# A nanobody against the AbiEi antitoxin

The target was the AbiEi antitoxin, a transcriptional regulator of a type IV toxin-antitoxin system: MTFLEFKNKMFDLACFNIYQVYAWQPDFDRNNLTRWAKKGYLIRLRQGYFAFSEYKSKPDYSFYFANRIYRPSYISLHTTLSFYGMIPEAVVQISSVTTLKTASFANDFGEYSYKNVKENLLFGYDLKPIADNCTIQFATPEKALLDLLYLYPFYDSEQELEELRLDEDYLHNDLNKDLLMDYCDKFQSKALDHRVKLLLKTYDL

Starting nanobody, numbered sequentially along the chain: QVQLQESGGGLVQAGGSLRLSCAASGSVDNFQMMGWYRQAPGKQREFVAISTFLQDRLAGSVKGRFTISRDNAKNTVYLQMNSLEPEDTAVYYCNVLYNMRQYWGQGTQVTVSA

Predicted structure:
């Protein structure tokens, strides 16, 4: 099979795993993927996952790949906070929450981080369109904040919470406090409840 | 690789207006994030405005006075600054996020006199 024949079939997927290839071509020589990656036609995202190099010119696909290479997952934490303008820093890592084992991957599209939670905590994300026929699972600001406080327990003092530098205008005027508290209750965590109350006190909410 | 060129800074009296531009070089069609930051002497760099696929957002201190916009065809971001105050005096930096890498401009000085 030539690369052109492969590309004509697989290109619109943007990225794929080896099992999707075998479902189409059971006799596919997997060494082709390594050869095509060495030639620069494909980019390895992680073991067994590849994207077509042309997608480097479509930078929003880095978020799509985050959902595709380690499932189930959704983008959250500092990435979501940054993109909603809740923290002052632009983040260079795509941070996700997953029910799979905590893991990280690096590739030419970026650095990808995944933090484990129990299955009952896999909620509070939206399906966001990022390109034509492409959607991503992206946490709400309220859920991203709770995921952060839950997964990083050192946020347990006024000083540590102030060092987050959360945008006070966002917190006072745009954050849905009722949704935040409704989501917080679903964690069923006294430690998280404490950190949320401390956050509200720290930012005079 | 992305290179950024800011323009439009200068000296203006309080109550005046300036429009900052940030042009990106290369063949980039979209950025994941485009924004403006500023740094006054002796202070930390602070957020002024961002534009993302989610929303445009302005810092509380400039809300209602500043507007961010962009022309994707020209890969250019604008910051319209109205009702300028002496406290807005700073070096203004353009920032973009492309392929999860940050790129910064050299900065343009804005000085607001009383």

Every structure and effect described here was predicted by computation, not measured.

## CDR2 and its hydrophobic and acidic partners

The first step was F53D, in the binder's CDR2. In the starting design, our initial reference, Phe53 lay against the target's helical Phe83 and strand residues Ile130, Ile136 and Phe138. Predicted binding was much weaker, with no reliable pose. Burying a carboxylate among these hydrophobic side chains was probably costly.

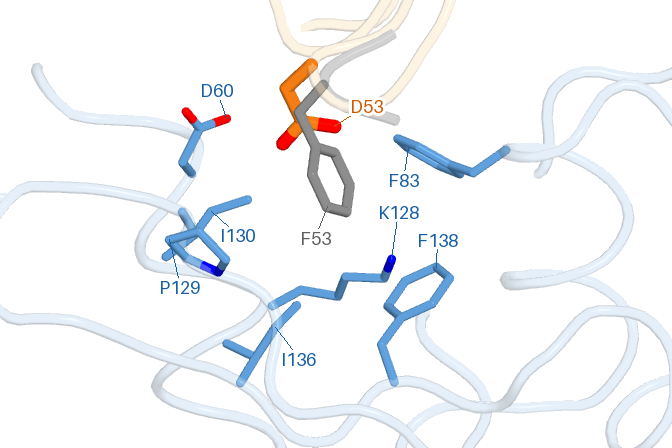
F53D overlaid on the reference pose near target Phe83, Ile130, Ile136 and Phe138, with the old side chain gray, the new one orange and target residues blue. These views use one predicted model apiece and draw its polar contacts as dashes; some don't hold up in repeat predictions, and the text doesn't count them.

Next door, L54H replaced a leucine nestled among the target's Phe83, Tyr84, Lys128 and Phe138. The swap was expected to reduce affinity sharply, and the binder's placement became uncertain. A polar imidazole presumably suited this largely aromatic site less well than leucine.

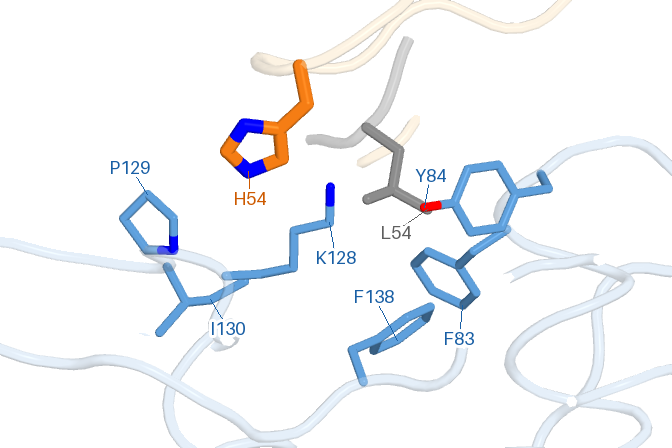
L54H overlaid on the reference pose, beside target Phe83, Tyr84, Lys128 and Phe138.

R57Q removed a CDR2 arginine that formed salt bridges with the target's Asp167, Asp169 and Asp174 and leaned on Tyr170. Modelled binding fell steeply, leaving no trustworthy complex. Glutamine can donate hydrogen bonds, but this acidic cluster likely needed a positive charge.

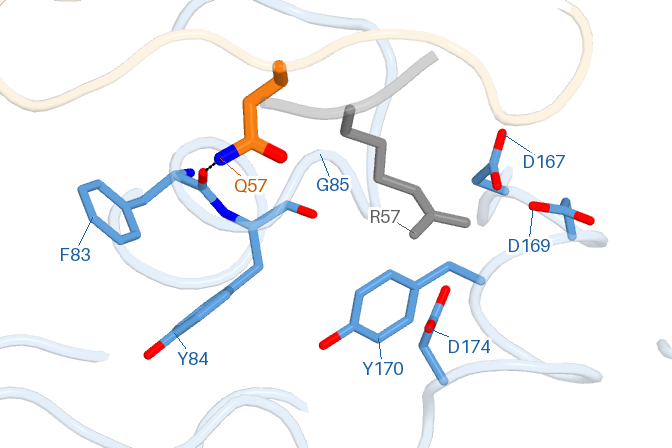
R57Q with target Asp167, Asp169, Tyr170 and Asp174.

F53L put another hydrophobic residue in place of the binder's ring that met target Phe83, Ile130, Ile136 and Phe138. Predicted binding was far weaker, without a convincing pose. Hydrophobicity alone seemed insufficient, as leucine lacks the ring's reach and flat face.

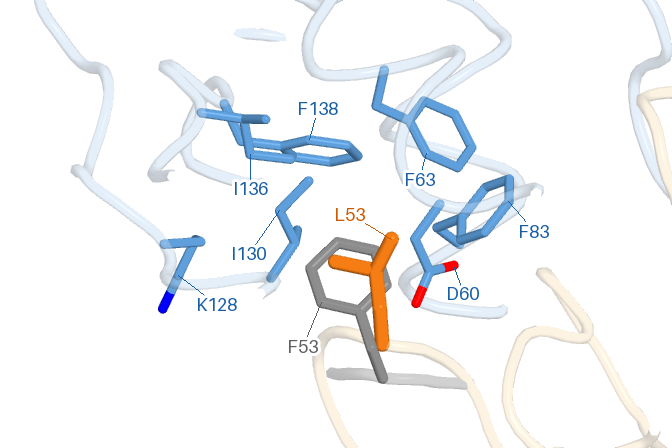
F53L near target Phe83, Ile130, Ile136 and Phe138.

## The CDR3 rim and the hydrophobic patch

In CDR3, Q102V replaced a glutamine that touched the target's loop residue Ala90 and hydrogen-bonded to its backbone. Predicted affinity was essentially unchanged, and the reference stayed. Valine kept the packing without the hydrogen bond, suggesting that the bond contributed little.

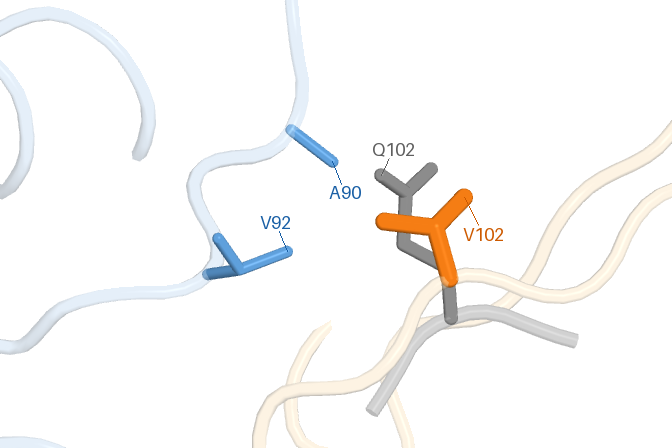
Q102V beside target Ala90 and Val92.

F53Y added a hydroxyl to the binder's ring in the patch formed by target Phe83, Ile130, Ile136 and Phe138. This was expected to reduce affinity greatly, and no dependable pose emerged. The patch perhaps offered neither room nor a partner for the hydroxyl.

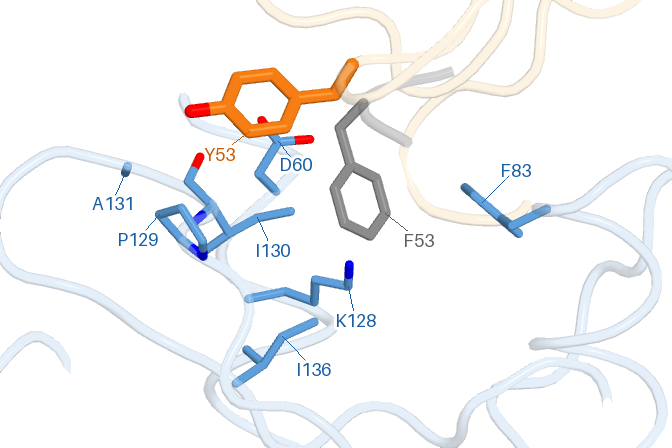
F53Y overlaid on the reference pose, near target Phe83, Ile130 and Ile136.

Y98T shortened a CDR3 residue that only grazed the target's Lys56. Predicted binding was stronger, and this became the reference. Thr98 merely brushed target Pro59, but in the binder's CDR1, Val28 now packed on Pro59, while Asp29 gained a backbone hydrogen bond with target Ser57 and a salt bridge with Lys58. Binder Gln32, Gln55 and Leu97 lost contacts with target Phe63, Tyr84 and Phe83, respectively. Removing the bulky ring may have let CDR1 settle closer.

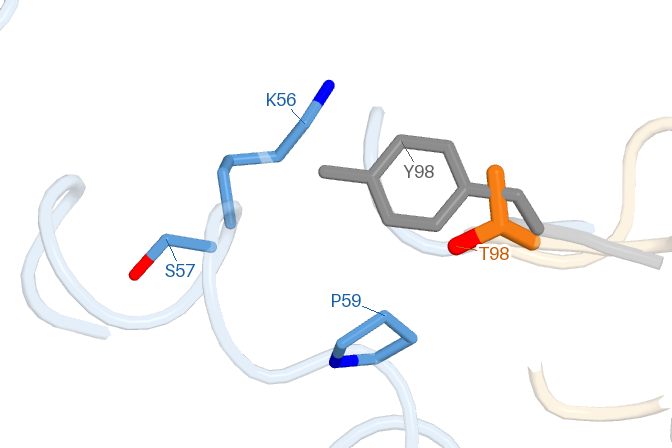
Y98T with target Lys56, Ser57 and Pro59.

The next step combined L54Y and T98L. Binder Leu54 had contacted target Phe83, Tyr84, Lys128 and Phe138, while Thr98 had hardly reached Pro59. Together the swaps made predicted binding much weaker. Tyr54 hydrogen-bonded to Tyr84 but left Phe83, and Leu98 packed on Pro59. The binder also lost Met33's contact with target Ala90 and Thr52's hydrogen bond to the Phe83 backbone, despite some gains elsewhere. Added bulk may have shifted it, though neither swap could be blamed individually.

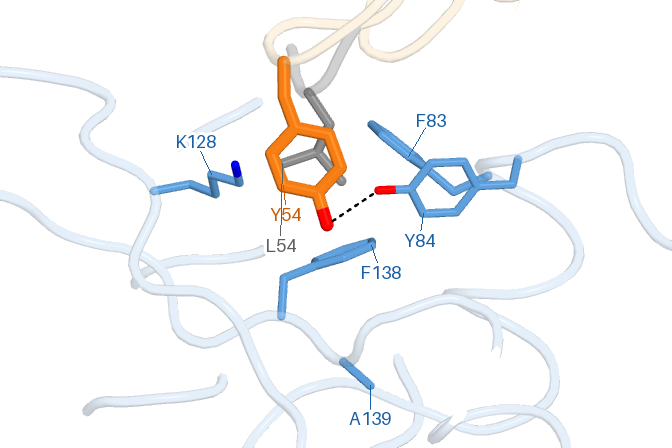
L54Y near target Phe83, Tyr84, Lys128 and Phe138, with the old binder overlaid on the new pose.

## CDR1, CDR2 and the surface around Ala90

M33R replaced a CDR1 methionine resting on the target's Ser82, Phe83 and Ala90. The swap was expected to reduce affinity. Arg33 traded that packing for a hydrogen bond to the Ser82 backbone. Some contacts formed elsewhere, but binder Gln32, Tyr37 and Thr52 lost their hydrogen bonds to target Ser62, Pro88 and Phe83, respectively. In this setting, arginine apparently unsettled its neighbours.

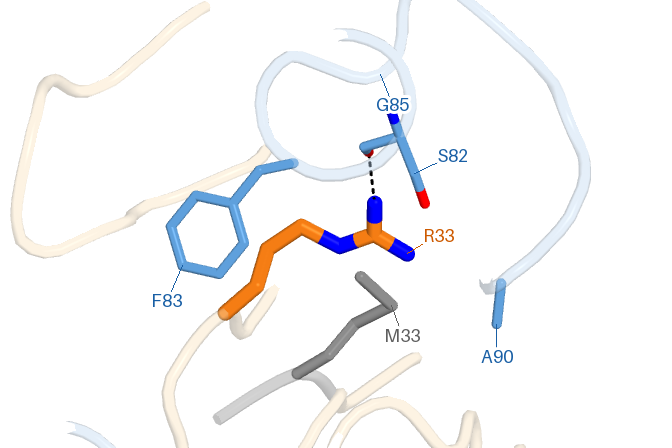
M33R with target Ser82, Phe83, Gly85 and Ala90.

M33R was then paired with R57K. In the reference, binder Met33 touched target Ser82, Phe83 and Ala90, and Arg57 bridged Asp167, Asp169 and Asp174. Predicted binding was stronger, and both swaps entered the reference. Arg33 now packed on Ala90, while Lys57 kept the bridges to Asp167 and Asp169 but not Asp174. Binder Gln55 recovered its hydrogen bond to the target's Tyr84 backbone, and Gln32 its contact with Phe63. Comparison with the previous step showed that lysine helped when Arg33 was present, perhaps by keeping the charge while letting the binder sit differently. R57K was never tried alone.

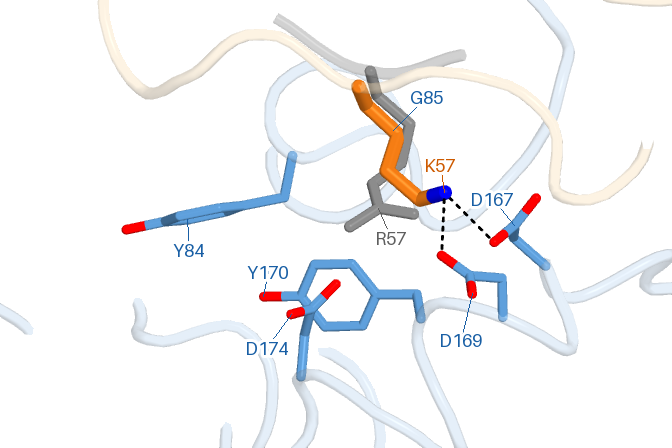
R57K facing target Asp167, Asp169, Tyr170 and Asp174.

## The Pro59 edge and the centre of the site

T98H placed a ring where the binder's threonine had just skimmed target Pro59. Expected affinity dropped sharply, and the complex could not be modelled with confidence. So slight a contact hardly explained this, although crowding would fit the results with tyrosine and leucine.

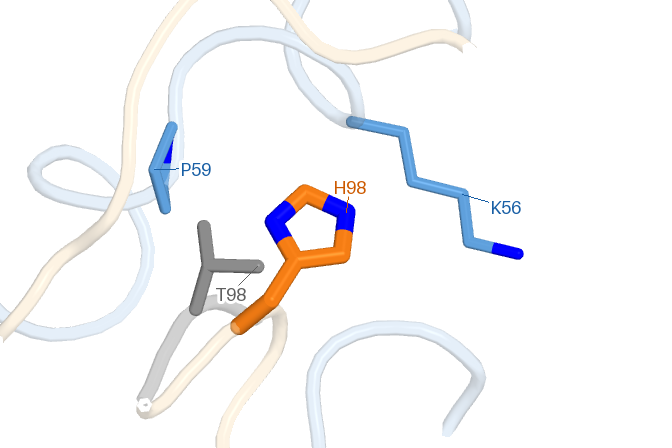
T98H near target Lys56 and Pro59.

F53A and L58Y came together in CDR2. Binder Phe53 had been packing on target Phe63, Phe83, Ile136 and Phe138, whereas Leu58 had no persistent partner. Predicted binding was far weaker, with no credible pose. Losing the ring was a plausible cause, given the other swaps at 53, but the pair did not isolate it.

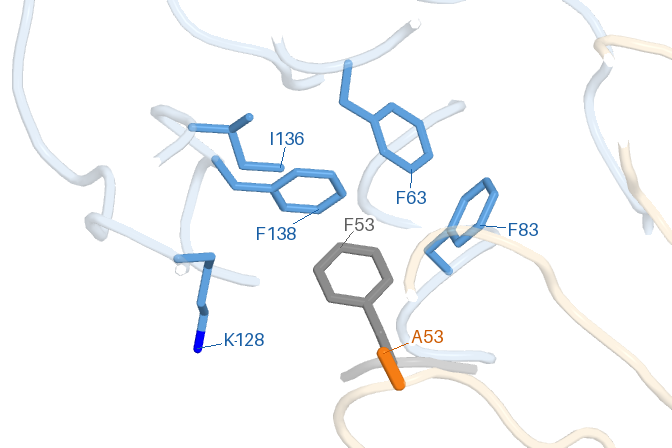
F53A overlaid on the reference pose, near target Phe63, Phe83, Ile136 and Phe138.

Another step joined D29P with L54T. Binder Asp29 had engaged the target's Ser57 backbone and Lys58, and Leu54 had sat among Phe83, Tyr84, Lys128 and Phe138. The pair was expected to reduce affinity severely and gave no reliable structure. Proline lacks both the charge and a backbone NH, while threonine is smaller and more polar than leucine, so either could have been responsible.

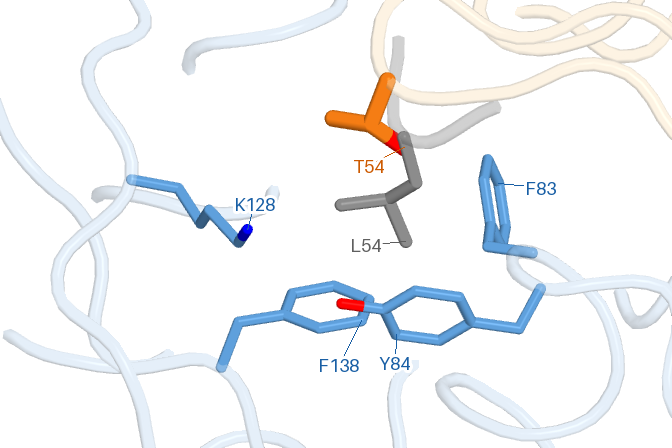
L54T overlaid on the reference pose, beside target Phe83, Tyr84, Lys128 and Phe138.

In CDR1, N30R replaced an asparagine hydrogen-bonded to the target's Asp60. This was expected to enhance affinity, and the variant became the reference. Arg30 made a salt bridge with Asp60 and a hydrogen bond to the target's Ile130 backbone. Binder Gln32, Phe53 and Leu97 also gained packing on target Asp60, Ile130 and Phe83, respectively. Arginine's charge and length probably let it span helix and strand, steadying the nearby contacts.

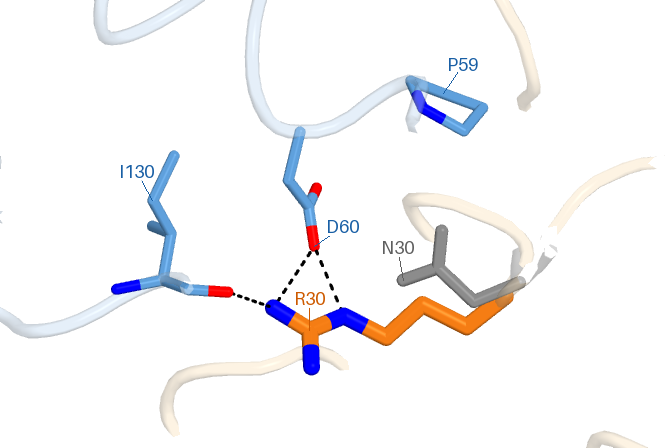
N30R with target Pro59, Asp60 and Ile130.

I50K changed a CDR2 isoleucine in only glancing contact with the target's Ser82, Phe83 and Gly85. Predicted binding was much weaker, and the pose was uncertain. Those faint contacts explained little, but lysine may have brought an unpaired charge into a confined space.

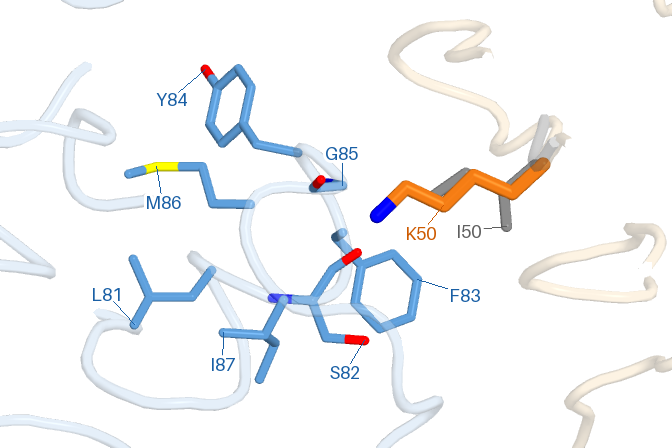
I50K overlaid on the reference pose, near target Ser82, Phe83, Tyr84 and Gly85.

## The assembled interface

The best design carried N30R, M33R, R57K and Y98T. Its interface was confidently modelled, and its predicted binding was far stronger than that of the start.

Final nanobody: QVQLQESGGGLVQAGGSLRLSCAASGSVDRFQRMGWYRQAPGKQREFVAISTFLQDKLAGSVKGRFTISRDNAKNTVYLQMNSLEPEDTAVYYCNVLTNMRQYWGQGTQVTVSA

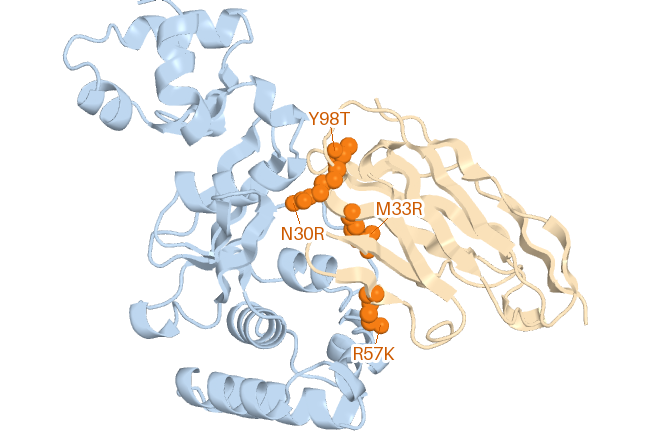
The final complex, with the target pale blue, the binder pale orange and side chains that differ from the start as orange spheres.

The predictions favored a closely fitted hydrophobic centre around the target's Phe83 and Phe138, supplied by binder Phe53 and Leu54. Smaller, charged or hydroxylated replacements at 53 all fared badly, as did every variant altered at 54, though only histidine was tested there alone.

Around that centre, they favored positive charges facing the target's aspartates: binder Arg30 at Asp60, and lysine or arginine at 57 for Asp167 and Asp169. Arg33, which finally contacted the target's Ala90 and Pro88 backbone, was favored only alongside Lys57. Binder Gln32, Tyr37, Thr52 and Gln55 provided hydrogen bonds to the target's backbone, though none was swapped to test its importance.

At binder position 98, near the target's Pro59, the models preferred a small threonine to bulkier residues, while 102 accepted either glutamine or valine. They argued against neutralizing 57, putting a lysine at 50, or assuming that a lightly touching residue was free to change.